Engineer: The target is an FeS cluster biogenesis domain-containing protein from Domibacillus. Its sequence is: MKIELTLSARQQLLGWPVTESQVPRIDANLSGGCSLSVHFSLVLDEPRRNDTVIDCGDGVSLYIDRFTDRYMEEETVVDYTDEDGFIFKNSFGSSCTV

The starting binder is a nanobody: EVQLLESGGGEVQPGGSLRLSCAASGFTISDTGMSWYRQAPGKQREWVSVITALGATYYAESVKGRFTISRDNAKNTLYLQMSSLRAEDTAVYYCTSGLPKLSDSTIPERYWGQGTLVTVKP

Predicted complex (target, then binder):
């Protein structure tokens, strides 16, 4: 899995209070009925035993669990804007199959 | 209560130097990443530099080699040493940090100072 950070996303994460017990983590949340939606968010939380650690270079590493890994595309771009916060851009999102 | 107070701005001629300070209260600056941003009149706010919680430093390409970010943990103060100043560096400079909201937040909240004006006269 590859995660590319835009400059704005990297700049935001470098300003976070990262410690050994508080790391940047991508969480995935599922919602919806027929139209299943996956929503990704960046949070600061404890590392978990079976995390995958993705080195994004220049002082940023992101932590994901198997659940999140299952729903993320192999290549994901993470952007940040003041209006929307962190934005997960990929070529194709999840879709509901009828 | 979190406060960030910038100072050290002023007028300077091209090629000159200034040191900006950001006095922090309500948190310990070494516990988080501390950043400088700037905003020129009529432009969007632009990232300048960061010193991470672990002490690594990073700079915007436009200021590399001219600006140095540092901190004094005893004074709980962030600094930006600016040298070789150019007219394009004219802006209001802000310090900022992401901090946990209160006692129980998984999404850091960003706090901003009020800014200090730097004017590089032609």
């Amino acid at each position: 899995m590859k995660i590319e950070l835009t400059l704005s996303a990297r700049q935001q994460l470098l300003g976070w209070p990262v410690t050994e017990s508080q790391v940047p983590r991508i969480d995935a949340n599922l919602s919806g009925g027929c139209s299943l939606s996956v929503h990704f968010s960046l949070v600061l939380d404890e590392p978990r035993r079976n995390d995958t650690v993705i080195d994004c270079g220049d002082g940023v590493s992101l932590y994901i669990d198997r659940f999140t890994d299952r729903y993320m595309e192999e290549e994901t771009v993470v952007d940040y804007t003041d209006e929307d916060g962190f934005i997960f851009k990929n070529s194709f999102g999840s879709s509901c199959t009828v | 209560e979190v406060q960030l107070l910038e100072s050290g701005g002023g007028e300077v001629q091209p090629g000159g130097s200034l040191r900006l300070s950001c006095a922090a209260s309500g948190f310990t600056i070494s516990d988080t990443g501390m950043s400088w941003y700037r905003q020129a009149p009529g432009k969007q706010r632009e990232w300048v530099s960061v010193i991470t919680a672990l002490g690594a430093t990073y700079y915007a390409e436009s200021v590399k080699g001219r600006f140095t970010i540092s901190r004094d943990n005893a004074k709980n103060t962030l600094y930006l040493q600016m040298s070789s100043l150019r007219a394009e560096d004219t802006a209001v400079y802000y310090c900022t940090s992401g901090l946990p909201k209160l006692s129980d937040s998984t999404i850091p909240e960003r706090y901003w100072g009020q800014g200090t004006l730097v004017t590089v006269k032609p």

Where does it sit?

Analyst: The site includes the target's helical Q11, Q12, L14 and G15, the loop from W16 to T19, strand residues D27, V43, L44, D45 and Y80, and loop residues D58, G59 and D82. All structures and binding effects here are predicted, not measured. Numbering runs sequentially along each chain, without an antibody scheme. Each round is compared with the incumbent, the best design so far.

Engineer: What does A53L do in CDR2?

Analyst: It is expected to hurt badly. Alanine only grazes target V18, and with leucine the binder has no reliable placement. So faint a contact does not explain the loss.

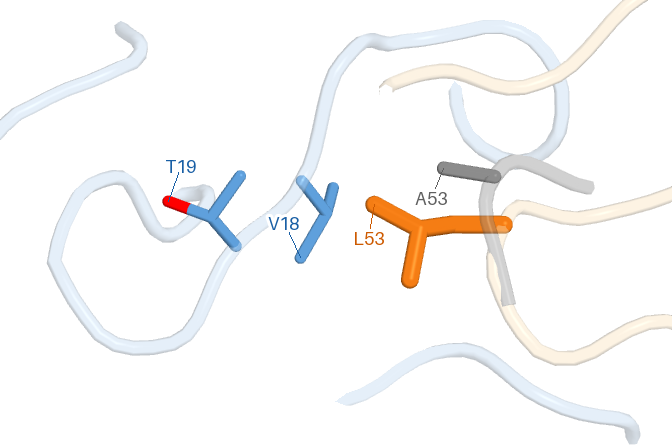
A53L beside target V18 and T19, with the old side chain gray, the new one orange and target residues blue. Each close-up shows one of several predicted models, with close polar atoms joined by dashes; the description keeps to bonds found in a majority of the models.

Engineer: And D31L in CDR1?

Analyst: That is expected to hurt. Either side chain just brushes target P17, so leucine gains nothing, while binder T52 loses its packing against target L14.

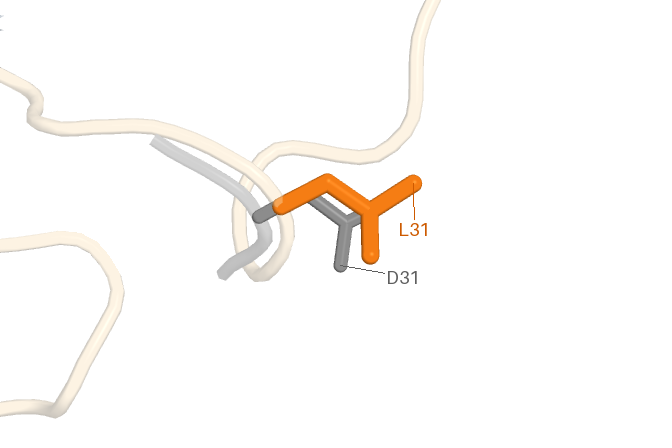
D31L, with no target residue near enough to draw.

Engineer: What about V50L in CDR2?

Analyst: Expect it to hurt severely. Valine rests against target L14, and the leucine variant cannot be positioned with confidence. The spot may need a short, beta-branched side chain.

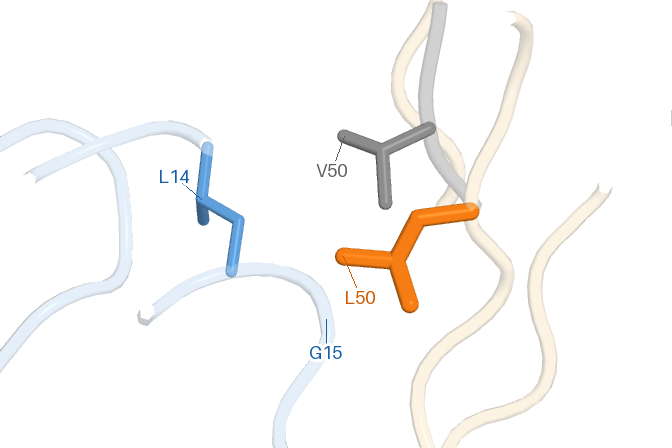
V50L with target L14 and G15.

Engineer: How does G98N in CDR3 fare?

Analyst: It is expected to help, and joins the incumbent. Glycine offers only a backbone hydrogen bond to target G15. Asparagine also bonds to that backbone, adds a hydrogen bond to target Q12, and lies against G15 and W16, apparently filling unused space. Elsewhere, binder G33 gains a backbone bond to target G15, and binder R110 a salt bridge to target D82.

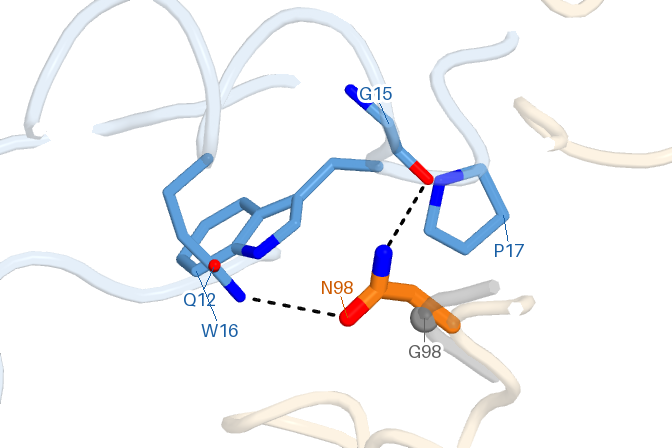
G98N with target Q12, G15, W16 and P17.

Engineer: What of G33L/A53Y, spanning CDR1 and CDR2?

Analyst: The pair is expected to hurt greatly. In the incumbent, G33 meets target G15 backbone to backbone and A53 skims the target loop. The variant has no dependable pose, and this round cannot apportion blame.

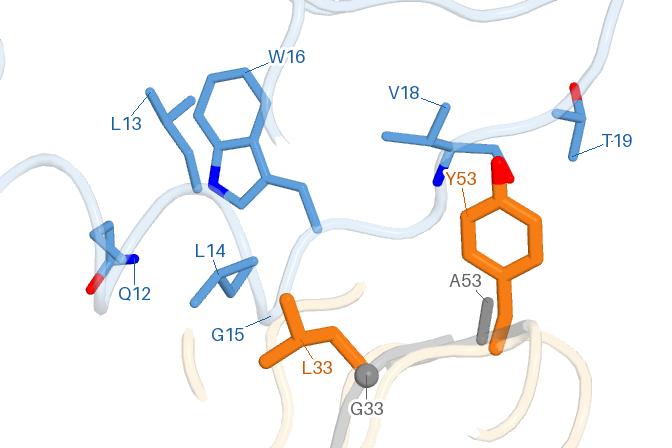
G33L/A53Y laid onto the earlier pose, with target Q12 through W16, V18 and T19.

Engineer: And V50H?

Analyst: This is expected to hurt sharply. Valine's contact with target L14 gives way to an uncertain pose. Both a polar ring and a greasy leucine fare poorly here, which suggests a limit on size or shape.

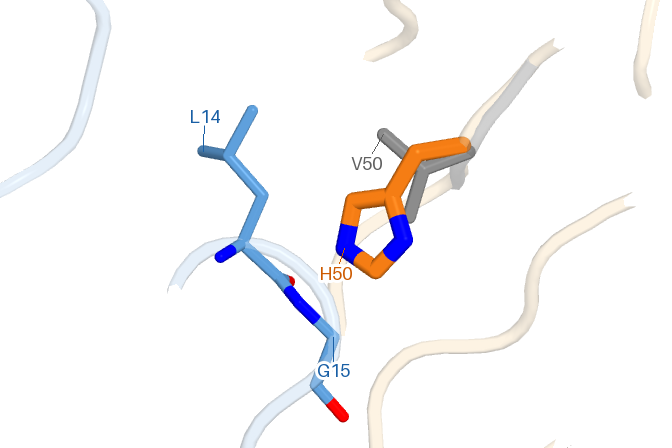
V50H laid onto the earlier pose, with target L14 and G15.

Engineer: What happens with P108N in CDR3?

Analyst: It is expected to hurt a great deal. Proline nestles against target W16, P17 and L44, while asparagine keeps W16 and P17 but loses L44. A polar amide probably suits this hydrophobic patch poorly.

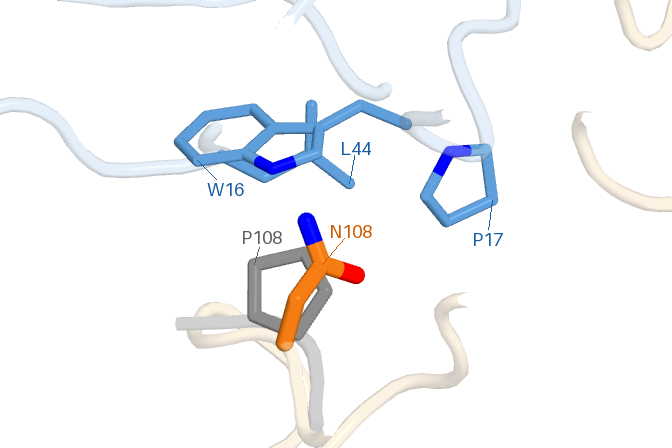
P108N with target W16, P17 and L44.

Engineer: How about N98M?

Analyst: Little change is expected, so N98 stays. Methionine still lies against target G15 and W16 but lacks asparagine's hydrogen bonds. Binder T106 also loses contact with target V43, and binder R110 its bridge to target D82. Breaking even despite this suggests that filling the space matters more than those bonds.

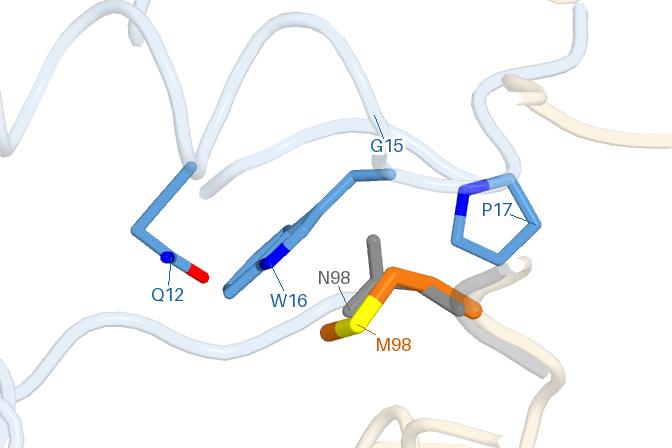
N98M with target Q12, G15, W16 and P17.

Engineer: And the CDR3 prolines together, P100Y/P108A?

Analyst: Those swaps are expected to hurt heavily. P100 leans on target P17, and P108 on target W16, P17 and L44. Without them, no trustworthy pose emerges. Lost packing or loop stiffness could be responsible, but neither swap is isolated.

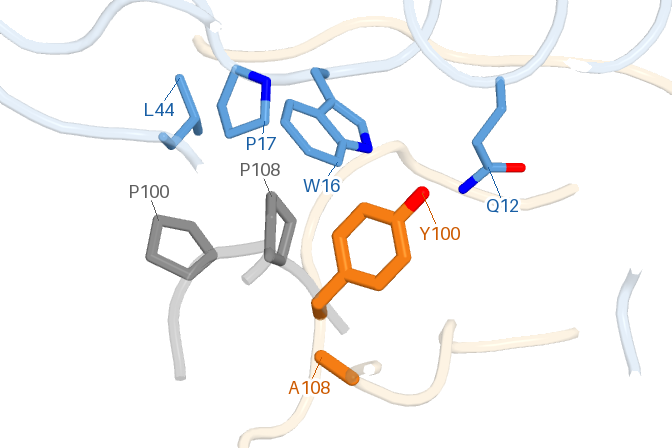
P100Y/P108A laid onto the earlier pose, with target Q12, W16, P17 and L44.

Engineer: What does G33Y do?

Analyst: It is expected to hurt badly. Glycine's backbone bonds to target G15, whereas the tyrosine variant finds no convincing placement. Such a close approach probably leaves no room for a ring.

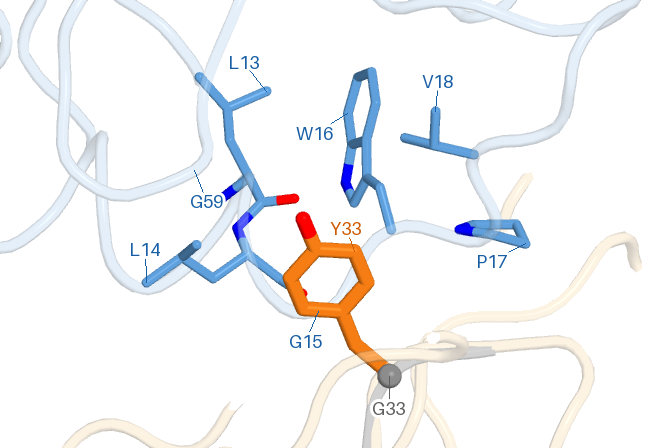
G33Y laid onto the earlier pose, with target L13 through V18 and G59.

Engineer: What about T106R in CDR3?

Analyst: This swap is expected to help, so the incumbent becomes G98N/T106R. Threonine touches target V43 and forms a backbone hydrogen bond with target L44. Arginine keeps both and adds salt bridges to target D27 and D45. Its long, positive side chain seems well matched to these acidic strands.

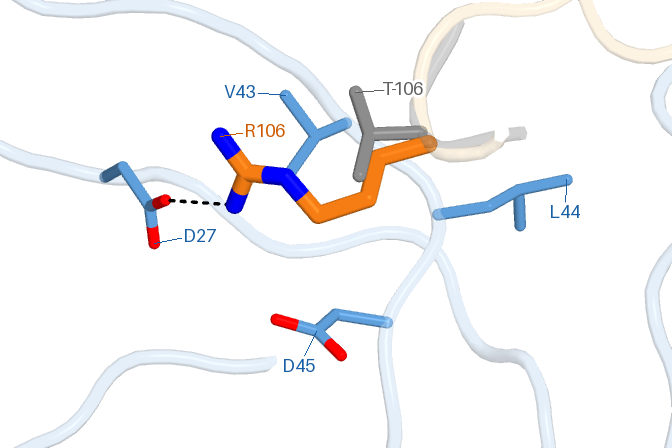
T106R with target D27, V43, L44 and D45.

Engineer: And N98F/R106G?

Analyst: Together they are expected to make little difference, and the incumbent stands. Phenylalanine covers target G15 and W16 without asparagine's hydrogen bonds. Glycine retains the backbone bond to target L44 but gives up the salt bridges and V43. Binder L102 gains contact with target L44, while binder R110 loses its bridge to target D82. Opposing effects may be cancelling.

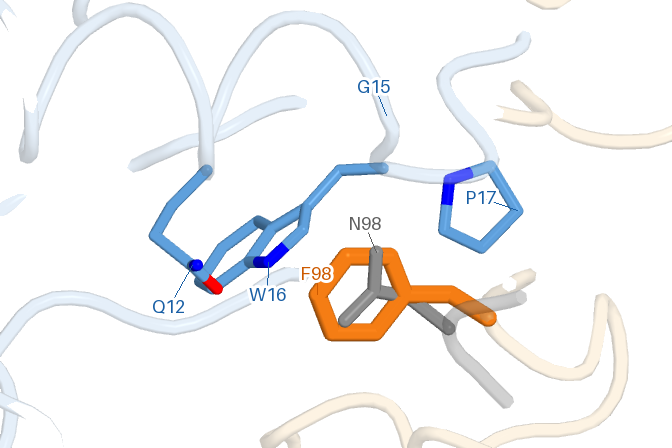
N98F with target Q12, G15, W16 and P17.

Engineer: How does R106D fare?

Analyst: Reversing the charge is expected to hurt. Of arginine's contacts, only the backbone bond to target L44 survives. Aspartate cannot form salt bridges with target D27 and D45, and they may repel it.

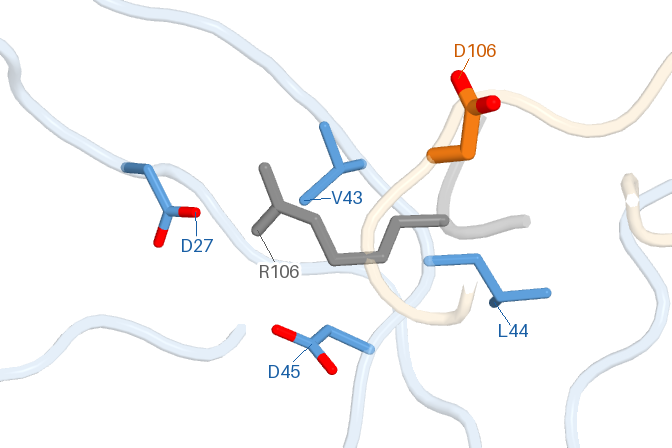
R106D with target D27, V43, L44 and D45.

Engineer: And R106G by itself?

Analyst: It too is expected to hurt. The same contacts disappear with no negative charge introduced, so losing arginine's interactions seems sufficient. Since N98F/R106G breaks even, phenylalanine at 98 appears to compensate in that background.

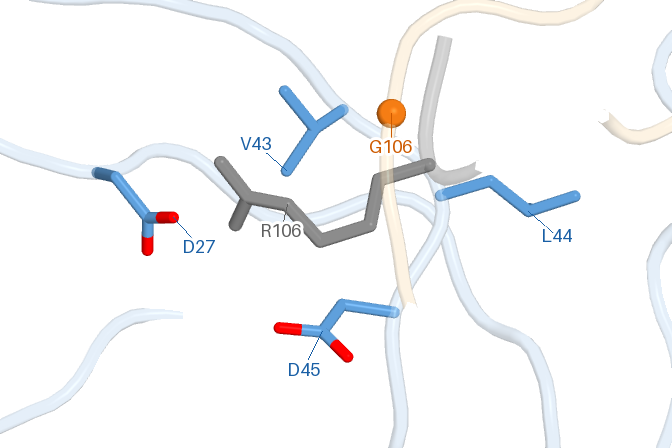
R106G with target D27, V43, L44 and D45.

Engineer: What about G33L alone?

Analyst: Expect it to hurt severely. Glycine's backbone pairing with target G15 is replaced by an unreliable pose, again suggesting crowding. This swap could account for the G33L/A53Y result unaided.

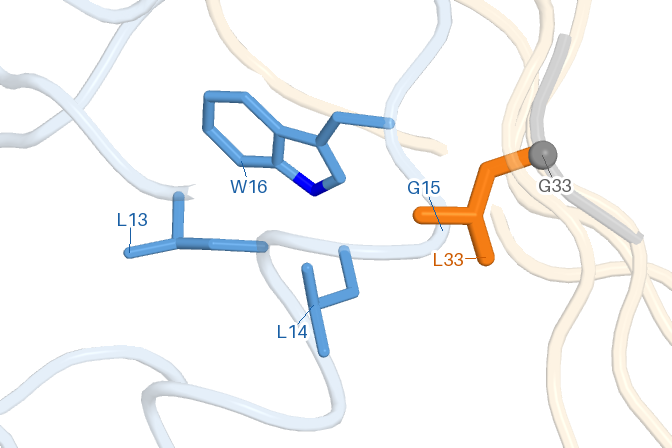
G33L laid onto the earlier pose, with target L13 through W16.

Engineer: What does A53R do?

Analyst: It is expected neither to help nor to hurt, so alanine stays. In this incumbent, A53 rests on target P17. Arginine extends that contact to target V18 and T19 and hydrogen-bonds to the V18 backbone. The cost of ordering a flexible, charged side chain may offset those gains.

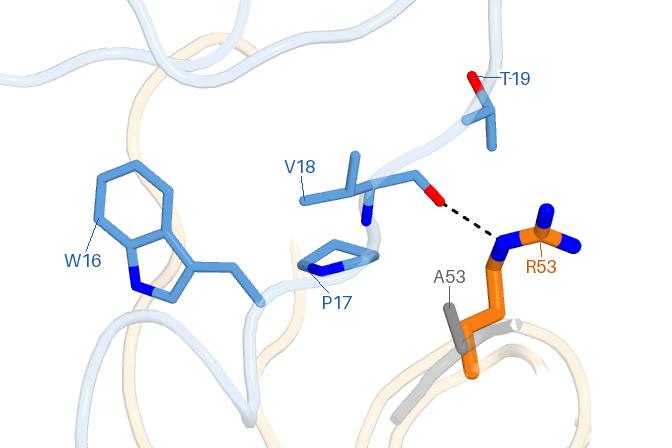
A53R with target W16, P17, V18 and T19.

Engineer: And G33Q?

Analyst: That is expected to hurt greatly. Glutamine presses against target G15 and W16, but glycine's backbone bond is gone. Binder T32 loses its hold on target G15 and P17, and binder T52 on target L14. The added side chain seems to wedge the surfaces apart.

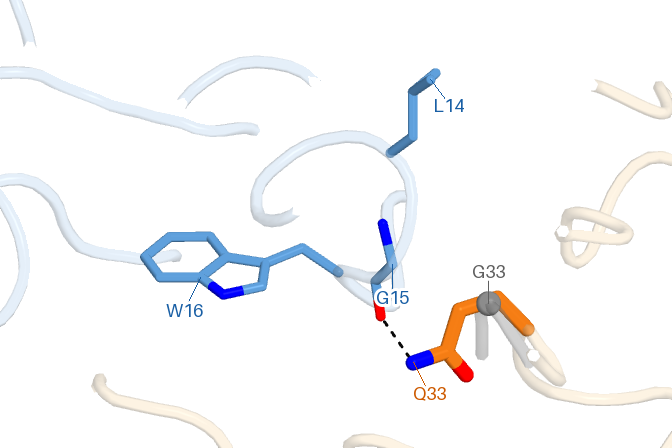
G33Q with target L14, G15 and W16.

Engineer: How about Y58F in CDR2?

Analyst: No real change is expected, and tyrosine stays. Both rings lie against target L14 and D58. The starting design's hydrogen bonds from this position to the target backbone are already absent in the incumbent, so the hydroxyl appears dispensable here.

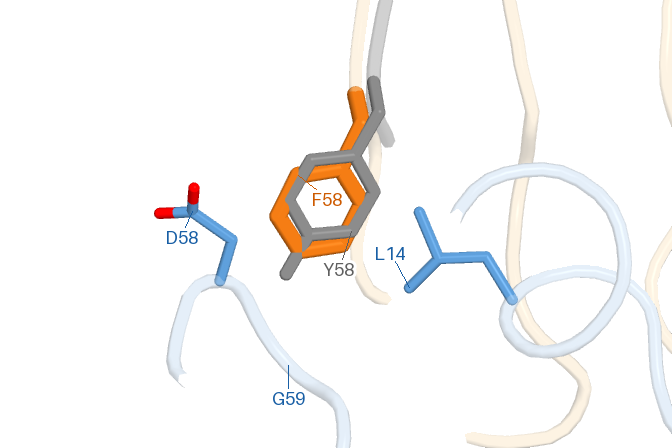
Binder Y58F with target L14, D58 and G59.

Engineer: What happens with A53L/P108I?

Analyst: The pair is expected to help, and both swaps enter the incumbent. Leucine contacts target P17 as alanine does, and isoleucine keeps proline's partners, target W16, P17 and L44. Larger hydrophobic side chains may cover these surfaces more fully, but neither can take sole credit. A53L alone is expected to hurt the starting design badly, so its effect seems to depend on the surrounding swaps.

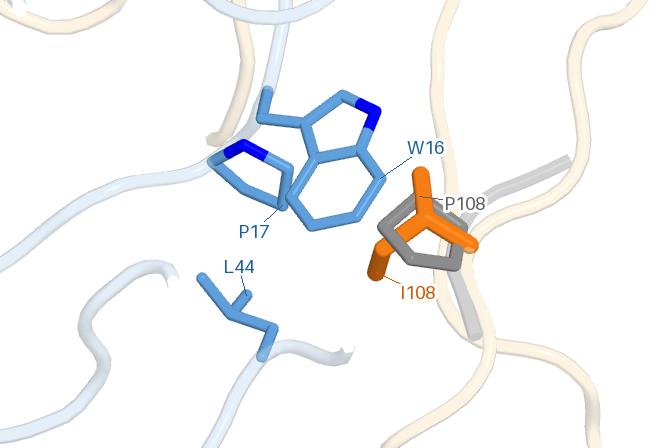
P108I with target W16, P17 and L44.

Engineer: Which design comes out best overall?

Analyst: It is A53L/G98N/T106R/P108I, predicted to be far better than the start, with a confidently modelled interface: EVQLLESGGGEVQPGGSLRLSCAASGFTISDTGMSWYRQAPGKQREWVSVITLLGATYYAESVKGRFTISRDNAKNTLYLQMSSLRAEDTAVYYCTSNLPKLSDSRIIERYWGQGTLVTVKP

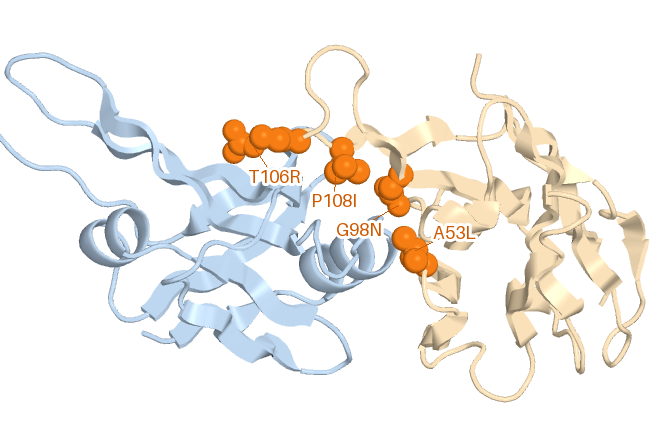
The whole final complex, with the target pale blue, the binder pale orange and side chains that differ from the start as orange spheres.

Engineer: So what does this target want from a binder?

Analyst: The predictions favor a close approach to target G15, held by hydrogen bonds from binder T32, G33 and N98. Position 98 benefits from a side chain that reaches target W16. Asparagine does so while bonding to target Q12, though methionine serves about as well and phenylalanine looks useful alongside G106.

They also favor arginine at 106, facing target D27 and D45, and a nonpolar residue at 108 against target W16, P17 and L44, with isoleucine paired with L53 in the best design. Binder V50, T52 and an aromatic ring at 58 cover target L14. Binder W47 meets target Q11, and binder R110 meets target Q12 and D82, though no swap tests either.

They argue against replacing glycine at 33, enlarging V50, putting leucine at 31, removing the positive charge at 106, placing asparagine at 108, or combining P100Y with P108A. Position 53 accepts more bulk in some backgrounds, so it needs judging together with the rest of the design.